# Recognition of a Caudoviricetes tail assembly chaperone by a minibinder

A phenylalanine in a loop marks the binding site on this Caudoviricetes tail assembly chaperone. Beside the loop lie hydrophobic strand residues and a helix that runs from an acidic stretch into a leucine-rich one. Every structure and outcome described here was computed, and none of the binders was made or assayed.

Target sequence: MSTTVREVGTITVETKIEIEVVKLNPDRLELRAGDQVIAAASLDDWSGKRVVDINLVSNFTNAFYVPDENEAIDALEDIGQLYLALKKGDL

Starting binder: SGLEELIELAAKIFRIFRKHGVEIDFRLVQLAGVRDEDRLREYVYTKYRDKLSEEELEEILDLAIEIVEGSEKPWQFFIAFSMIYAKMKEEEEQ

Folding the sequences together gives this model.
């Protein structure tokens, strides 16, 4: 069960792929490109903060804390923007 | 618009490292976030002095500081540098 909280953009290949931040439950957000999860934010019970994990490539562990859900949504949106730039070949 | 500028700054750093086949260390990103220029400079020179020119080292330092100072949210420099690292790894494995 998920709810989209922010539209980020689209990539057009042979079939358009929606890139969006979705809320799966109160504790988890995912940044998705179609069905692929490219980043996620999860509630860290220990700190009460949200852990944002980027899952773009292997061998890169990048996780950082944000204080709440709204900041997590904003961080995932920024990751989505960078993902779009990468797929367009702008980097 | 501000995020696009950070992406362009990160791309400049990527091109310097790519020119020499040198990998960026994520520790560099963490040190930039502490906003301690002296520690960042010491680390960059220690790590890359024998791989990059002094002019390139200074350019990387200037760009890294500009990314941190231009980041409205604390995570934006992590994201910018994460994309540089991901791009480098993809190209190496292709």
């Amino acid at each position: 069960m998920s709810t989209t909280v922010r539209e980020v953009g689209t990539i057009t290949v042979e079939t358009k792929i929606e890139i969006e931040v979705v809320k799966l439950n109160p504790d988890r957000l995912e940044l998705r490109a179609g069905d692929q999860v490219i980043a996620a934010a999860s509630l860290d019970d220990w700190s009460g903060k949200r852990v944002v994990d980027i899952n773009l490539v292997s061998n890169f562990t990048n996780a950082f804390y944000v204080p709440d859900e709204n900041e997590a949504i904003d961080a995932l949106e920024d990751i989505g923007q960078l993902y779009l730039a990468l797929k367009k070949g702008d980097l | 618009s501000g995020l696009e500028e950070l992406i362009e700054l990160a791309a400049k750093i990527f091109r310097i490292f790519r020119k020499h086949g040198v990998e960026i260390d994520f520790r560099l990103v963490q040190l930039a976030g502490v906003r301690d220029e002296d520690r960042l400079r010491e680390y960059v020179y220690t790590k890359y002095r024998d791989k990059l020119s002094e002019e390139e080292l200074e350019e990387i330092l200037d760009l890294a500081i500009e990314i941190v100072e231009g980041s409205e949210k604390p995570w934006q420099f992590f994201i910018a540098f994460s994309m540089i690292y991901a791009k480098m790894k993809e190209e190496e494995e292709q």

The 94-residue binder met the target mainly through helix 5, with support from helices 1 and 2. Each mutant was built on and compared with the template, the best design up to that point. Mutations always refer to the binder.

## W75→R/S82→A

In helix 5, W75 lay against target F64, V66, E71, D74 and A75 and hydrogen-bonded to D78; S82 touched target F60 and bonded to N62. The mutant was computed to be unfavorable. It had no reliable binding pose, perhaps because arginine could not replace an aromatic ring on the hydrophobic strand residues.

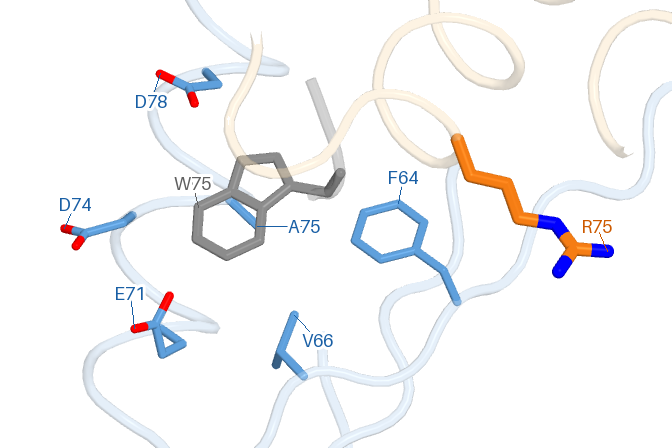
W75→R, overlaid on the earlier pose near target F64, V66 and D78, with the old side chain gray, the new one orange and target residues blue. Here and below, any dashes link polar atoms that lie close in one sampled model; a bond that most other predictions lack is treated as absent in the text.

## I7→L/S82→A

I7, in helix 1, touched target L82 and L91, while S82 met the target's F60 and N62. This pair was computed to be strongly favorable and became the template. L7 also reached target L86, and A82 rested lightly near I54 and V57. Binder M83 gained target Y83, and Y85 gained V57, suggesting a closer hydrophobic fit overall.

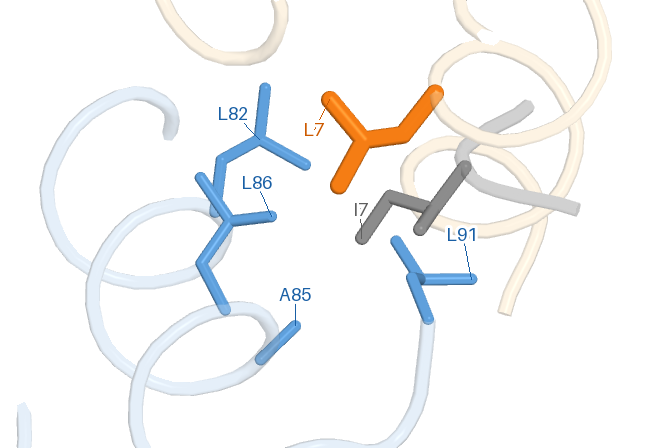
I7→L beside target L82, L86 and L91.

## Y85→K/K87→H

Y85 covered target V57 and F60, and K87, also in helix 5, leaned on target L86. Replacing both was expected to hurt. H87 kept its partner, but K85 lost V57, probably because a slender, charged chain covers less of the loop than a ring.

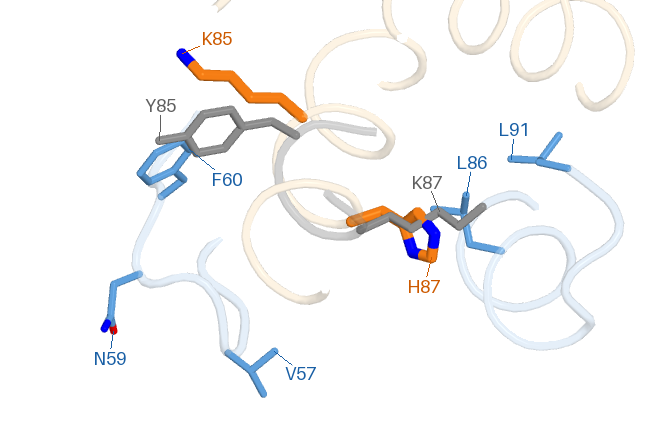
Y85→K/K87→H with target V57, F60 and L86.

## L3→F/A80→I/K87→R

L3 of helix 1 touched target D78, A80 grazed L82, and K87 met L86. The computed effect was strongly unfavorable. F3 added target Q81 and R87 bonded to the L91 backbone, but binder E4, L7 and M83 each lost contact area on the target helix. The added bulk may have disturbed the fit.

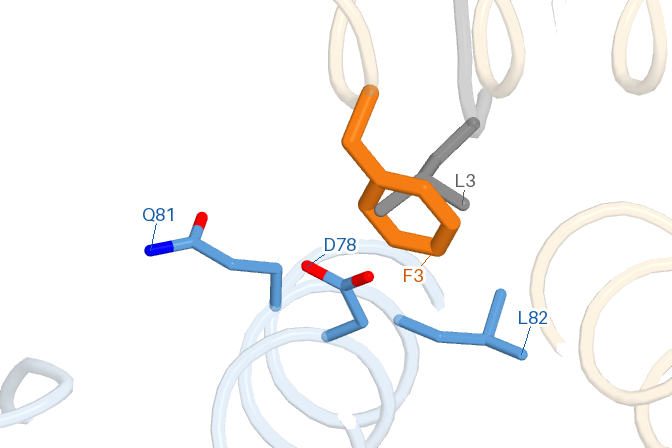
L3→F near target D78, Q81 and L82.

## I79→V/A86→P/E90→Y

Along helix 5, I79 touched target I54, F64, D78, I79 and L82, A86 met L56 and V57, and E90 brushed K87. These mutations were expected to hurt badly. V79 lost target I54 and D78, P86 lost L56, and Y90 found no lasting partner. Proline, lacking a backbone NH, may also have distorted the helix.

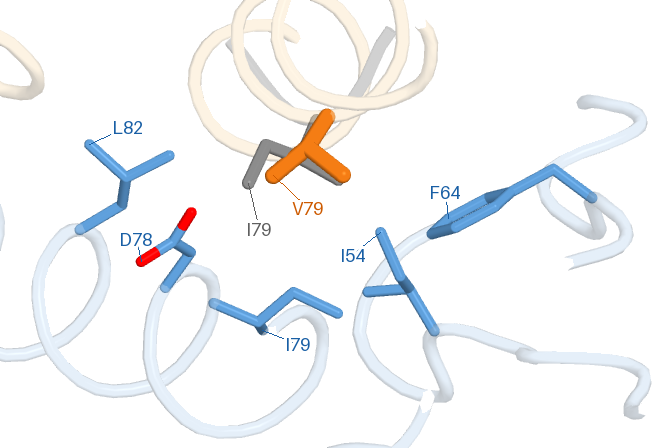
I79→V among target I54, F64, I79 and L82.

## F26→W/Y85→L/E90→Y

F26, in helix 2, rested on target F60 and T61; Y85 covered V57 and F60, and E90 skimmed K87. The combination was computed to be highly unfavorable. W26 shifted to target N62, L85 kept only F60, and Y90 made no stable contact. Poorer coverage of the loop was a likely cause.

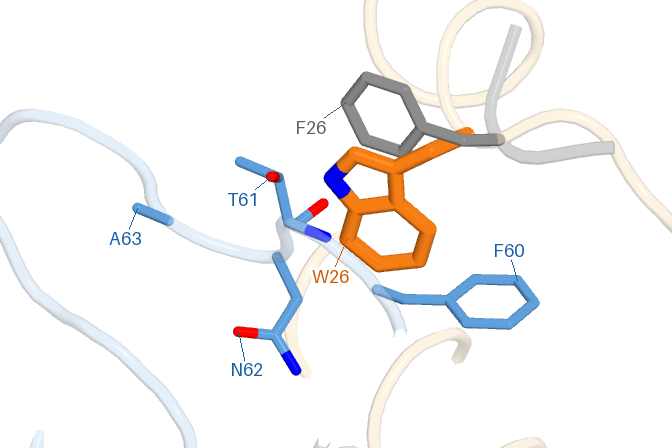
F26→W beside target F60, T61 and N62.

## F26→T/Q76→N

F26 lay on target F60 and T61, and Q76, in helix 5, hydrogen-bonded to target D78. Shrinking both was expected to hurt considerably. T26 kept F60 but lost T61, while N76 preserved the bond. Shorter reach may have mattered, though these modest changes hardly explained so large a penalty.

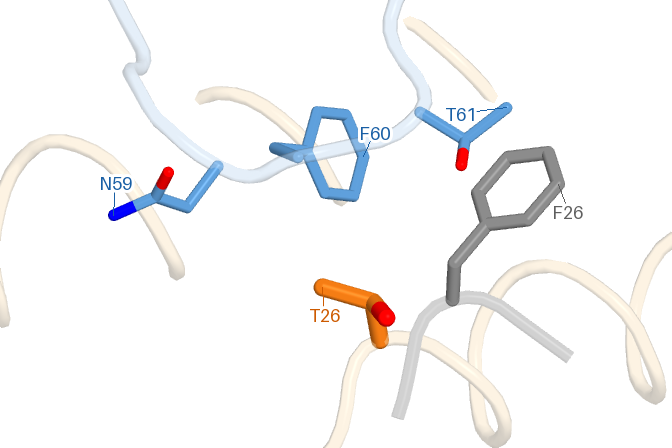
F26→T near target F60 and T61.

## A86→Y/K87→V

A86 sat against target L56 and V57, and its neighbor K87 against target L86. This mutant was computed to be unfavorable. Y86 lost V57, while V87 retained L86. Tyrosine may have been too large for the space, and valine tends to destabilize helices.

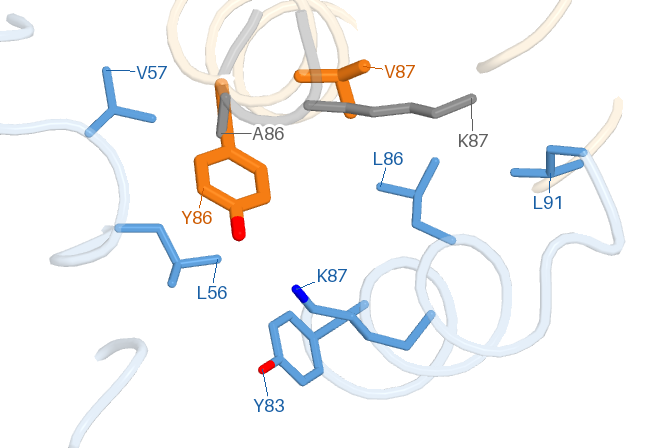
A86→Y/K87→V with target L56, V57 and L86.

## F26→Y/F78→Y/I84→V

F26 touched target F60 and T61; in helix 5, F78 met N62 and F64, and I84 grazed L86. The changes were expected to hurt. Y26 lost target F60, Y78 only brushed F64, and V84 drew away. The added hydroxyls may have unseated the binder's rings from the target's phenylalanines.

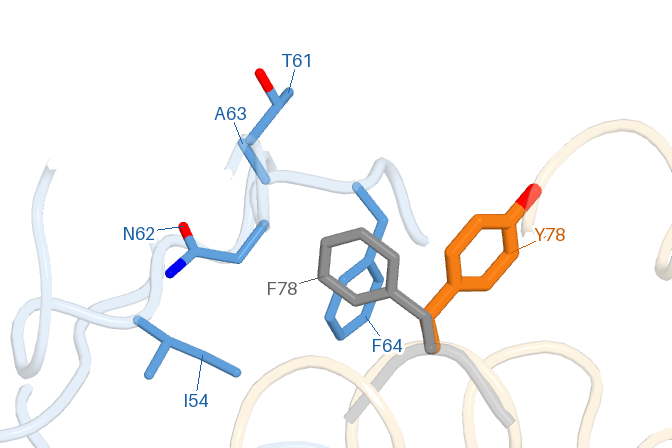
F78→Y beside target N62 and F64.

## E8→R/F26→E/F78→I

E8, in helix 1, brushed target L91, F26 rested on F60 and T61, and F78 on N62 and F64. Computed to be favorable, this mutant became the template. E26 kept target F60 and hydrogen-bonded to both the side chain and backbone of T61, which binder Q30 also engaged. I78 retained target F64, R8 grazed D90 and L91, and binder K73 gained a salt bridge to D74. The polar network plausibly contributed, though no mutation was isolated.

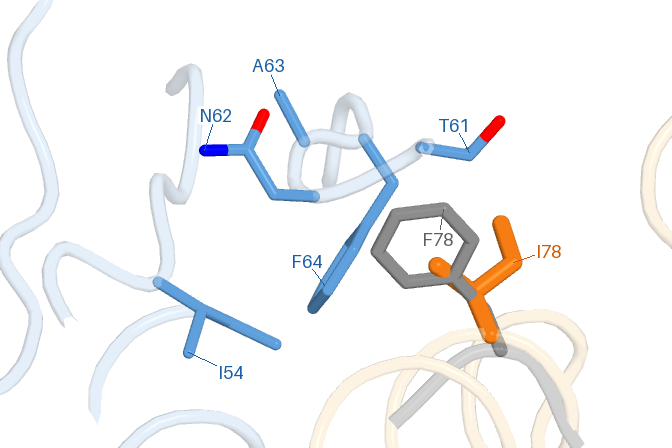
F78→I near target N62 and F64.

## L7→N/Q76→I/M83→F

L7 touched target L82, L86 and L91, Q76 bonded to D78, and M83 nestled among L56, I79, L82, Y83 and L86. The computed result was strongly unfavorable. F83 added target L91, but N7 nearly left the leucines, I76 could not bond to D78, and the bonds to T61 vanished. Polarity in a hydrophobic patch and lost hydrogen bonds probably both counted.

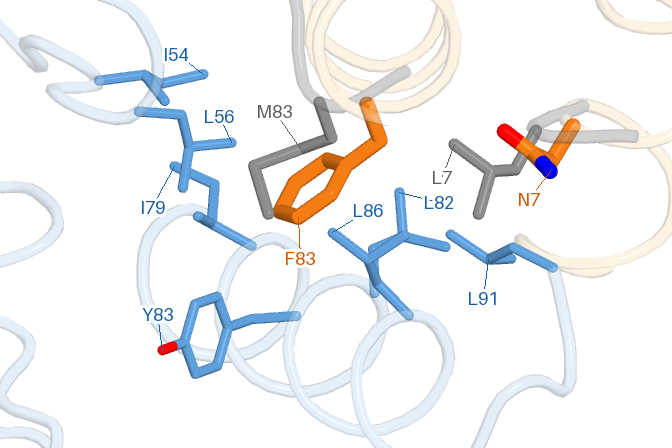
M83→F and L7→N around target L56, L82, L86 and L91.

## E4→Q/R8→W

In helix 1, E4 touched target A85 close to the like-charged D90, and R8 skimmed D90 and L91. The pair was computed to be about neutral, so the template stayed. Q4 kept A85 without the repulsion and W8 settled on L91, but binder K73 lost its bridge to target D74. Gains and losses may have canceled.

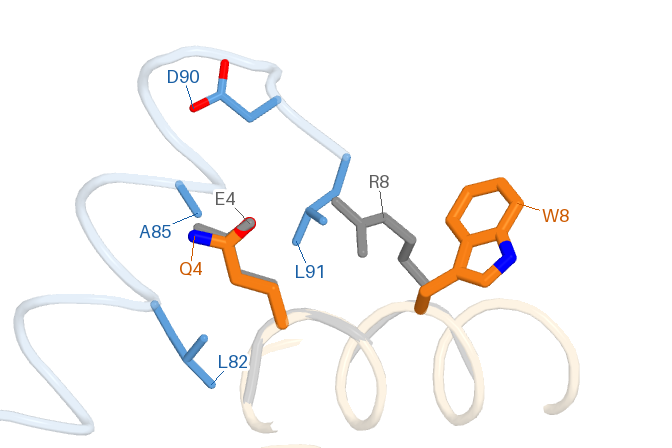
E4→Q/R8→W with target A85, D90 and L91.

## E4→I/W75→Y

E4 faced target A85 near D90, while W75 spanned target F64, V66, D74, A75 and D78. This exchange was expected to help and was carried forward. I4 offered A85 an uncharged, nonpolar partner. Y75 kept target F64, V66 and A75 and hydrogen-bonded to E71. A ring tipped with a hydroxyl seemed to suit this boundary between hydrophobic and acidic surface.

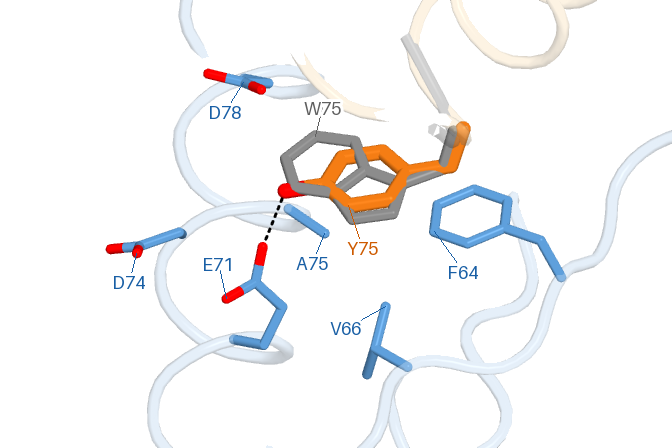
W75→Y among target F64, V66, E71 and A75.

## L3→N/E26→K

L3 lay against target D78 and L82, and E26 touched F60 while bonding to T61. The mutations were expected to hurt severely. N3 bonded to D78, but binder Q76 and Y75 lost their bonds to target D78 and E71. K26 merely touched T61; lysine cannot accept hydrogen bonds, which probably added to the cost.

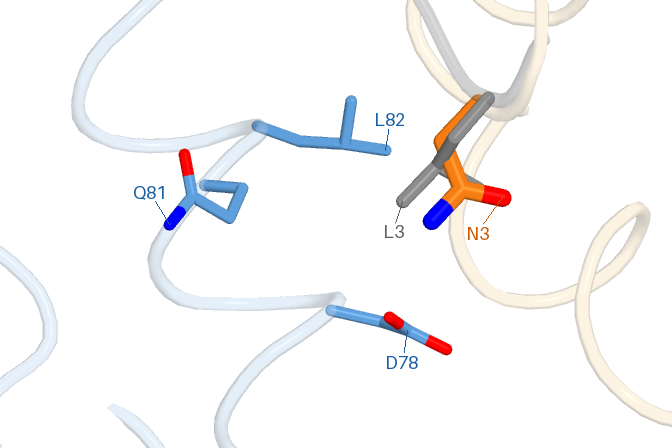
L3→N beside target D78 and L82.

## I4→L/F14→M/E90→I

I4 touched target A85, F14 of helix 1 grazed F60, and E90 now formed a salt bridge with target K87. Changing them was computed to be unfavorable. L4 only brushed target L82 and A85, and neither M14 nor I90 held a contact. Looser packing and the missing charge pair were plausible causes.

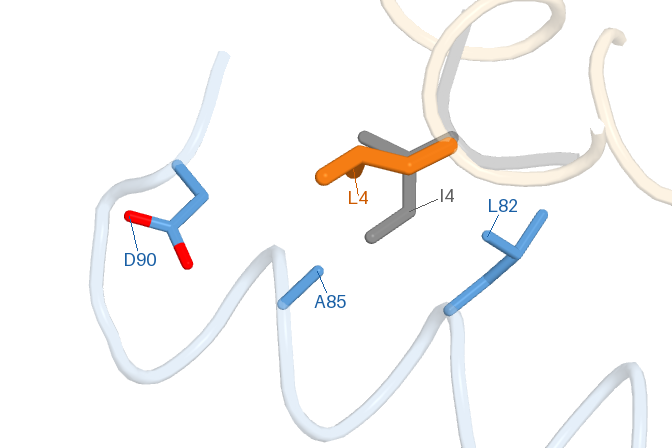
I4→L near target L82 and A85.

## L61→A/A80→L/K89→L

L61, in helix 4, and K89, in helix 5, had no lasting target partners; A80 lightly touched target L82. The mutant was expected to hurt. L80 pressed on L82 and L89 grazed V57, while binder K73 lost its bridge to D74. The contacts explained little; trimming L61 may have weakened the binder's own fold.

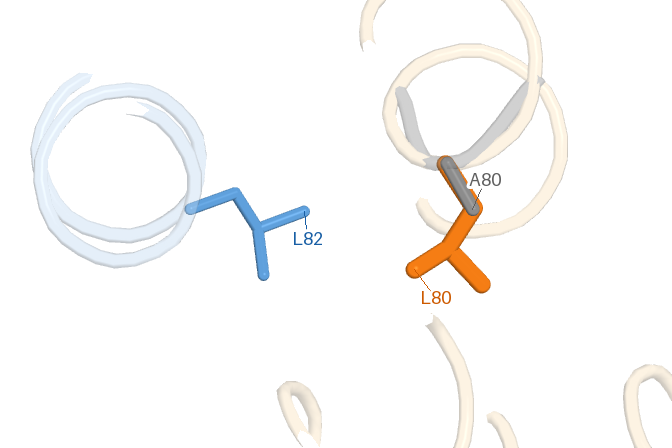
A80→L beside target L82.

## I4→V/A80→Q

I4 rested on target A85, and A80 skimmed target L82. Their replacement was computed to be very unfavorable. Both contacts persisted, but binder Q30 lost its bond to target T61 and Y75 switched from E71 to D78. The binder may have shifted, although the size of the penalty remained unexplained.

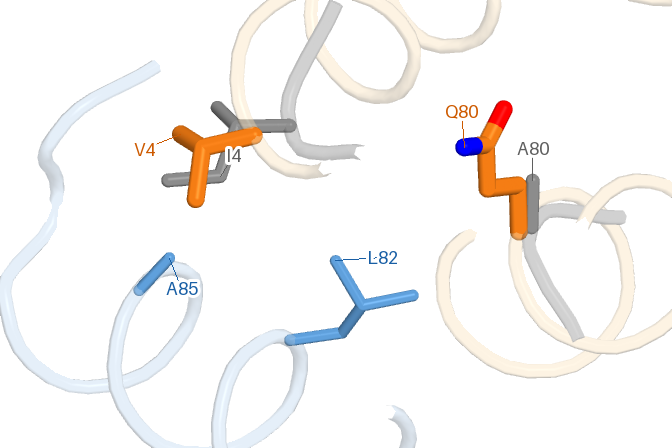
I4→V/A80→Q with target L82 and A85.

## I4→L/M83→W/A86→I

I4 met target A85, M83 lay among L56, I79, L82, Y83 and L86, and A86 touched L56. The computed effect was unfavorable. I86 added target V57 and L86, but L4 left A85, and W83 traded L56, I79 and Y83 for L91. A rigid indole probably fitted this pocket less well than flexible methionine.

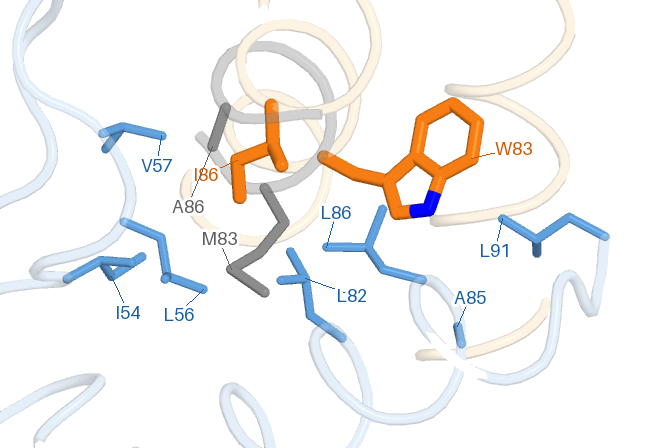
M83→W/A86→I amid target L56, V57, L82 and L86.

## L3→G/A82→S

L3 touched target D78 and L82, while A82 lay lightly against target I54, V57 and F60 through N62. This mutant was expected to hurt greatly. G3 scarcely reached L82, S82 met I54 without a hydrogen bond, and binder Q30 and Q76 lost their bonds to target T61 and D78. Glycine may have frayed helix 1, and serine may have buried an unpaired hydroxyl.

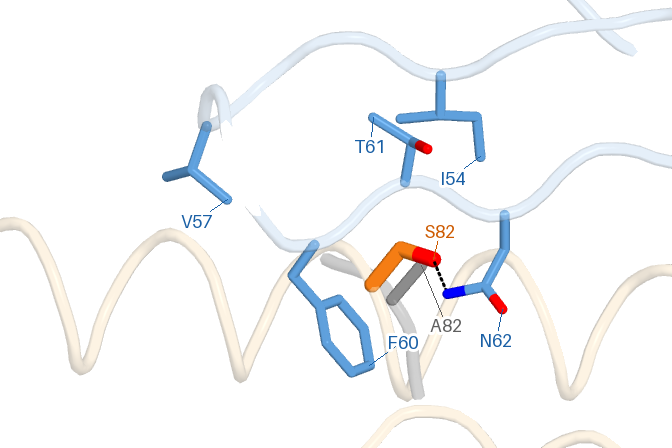
A82→S near target I54, V57 and F60.

## The resulting design

The best design carried E4→I/I7→L/E8→R/F26→E/W75→Y/F78→I/S82→A. It was computed to be far more favorable than the start, with a confidently modeled interface.

Final binder: SGLIELLRLAAKIFRIFRKHGVEIDERLVQLAGVRDEDRLREYVYTKYRDKLSEEELEEILDLAIEIVEGSEKPYQFIIAFAMIYAKMKEEEEQ

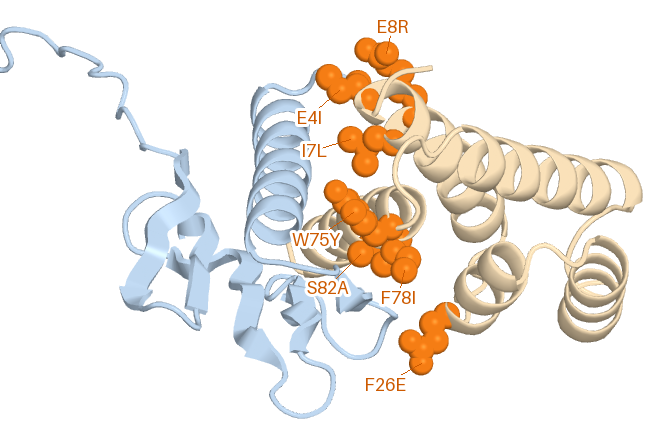
The final complex, with the target pale blue, the binder pale orange and side chains that differ from the start as orange spheres.

## What the target wants

Because mutations came in groups, single-position preferences remained inferences. The predictions favored a hydrophobic center, with binder I79 against target F64 and I79, and flexible M83 among target L56, I79, L82, Y83 and L86. Aliphatic L3, I4 and L7 covered the target's L82, A85, L86 and L91. Binder I78 met target F64, I24, V29 and Y85 met F60, and positions 80, 82 and 86 did best as alanine.

Around that center, the predictions favored matched polar groups: binder E26 and Q30 at target T61, aromatic Y75 over F64 and V66 and bonded to E71, Q76 at D78, K73 at E71 and D74, and E90 at K87.

They disfavored designs with polar residues or glycine at binder positions 3 and 7, rings at 83, proline or bulk at 86, lysine at 26, or no ring at 75 or 85. New contacts often failed to compensate when established ones were lost.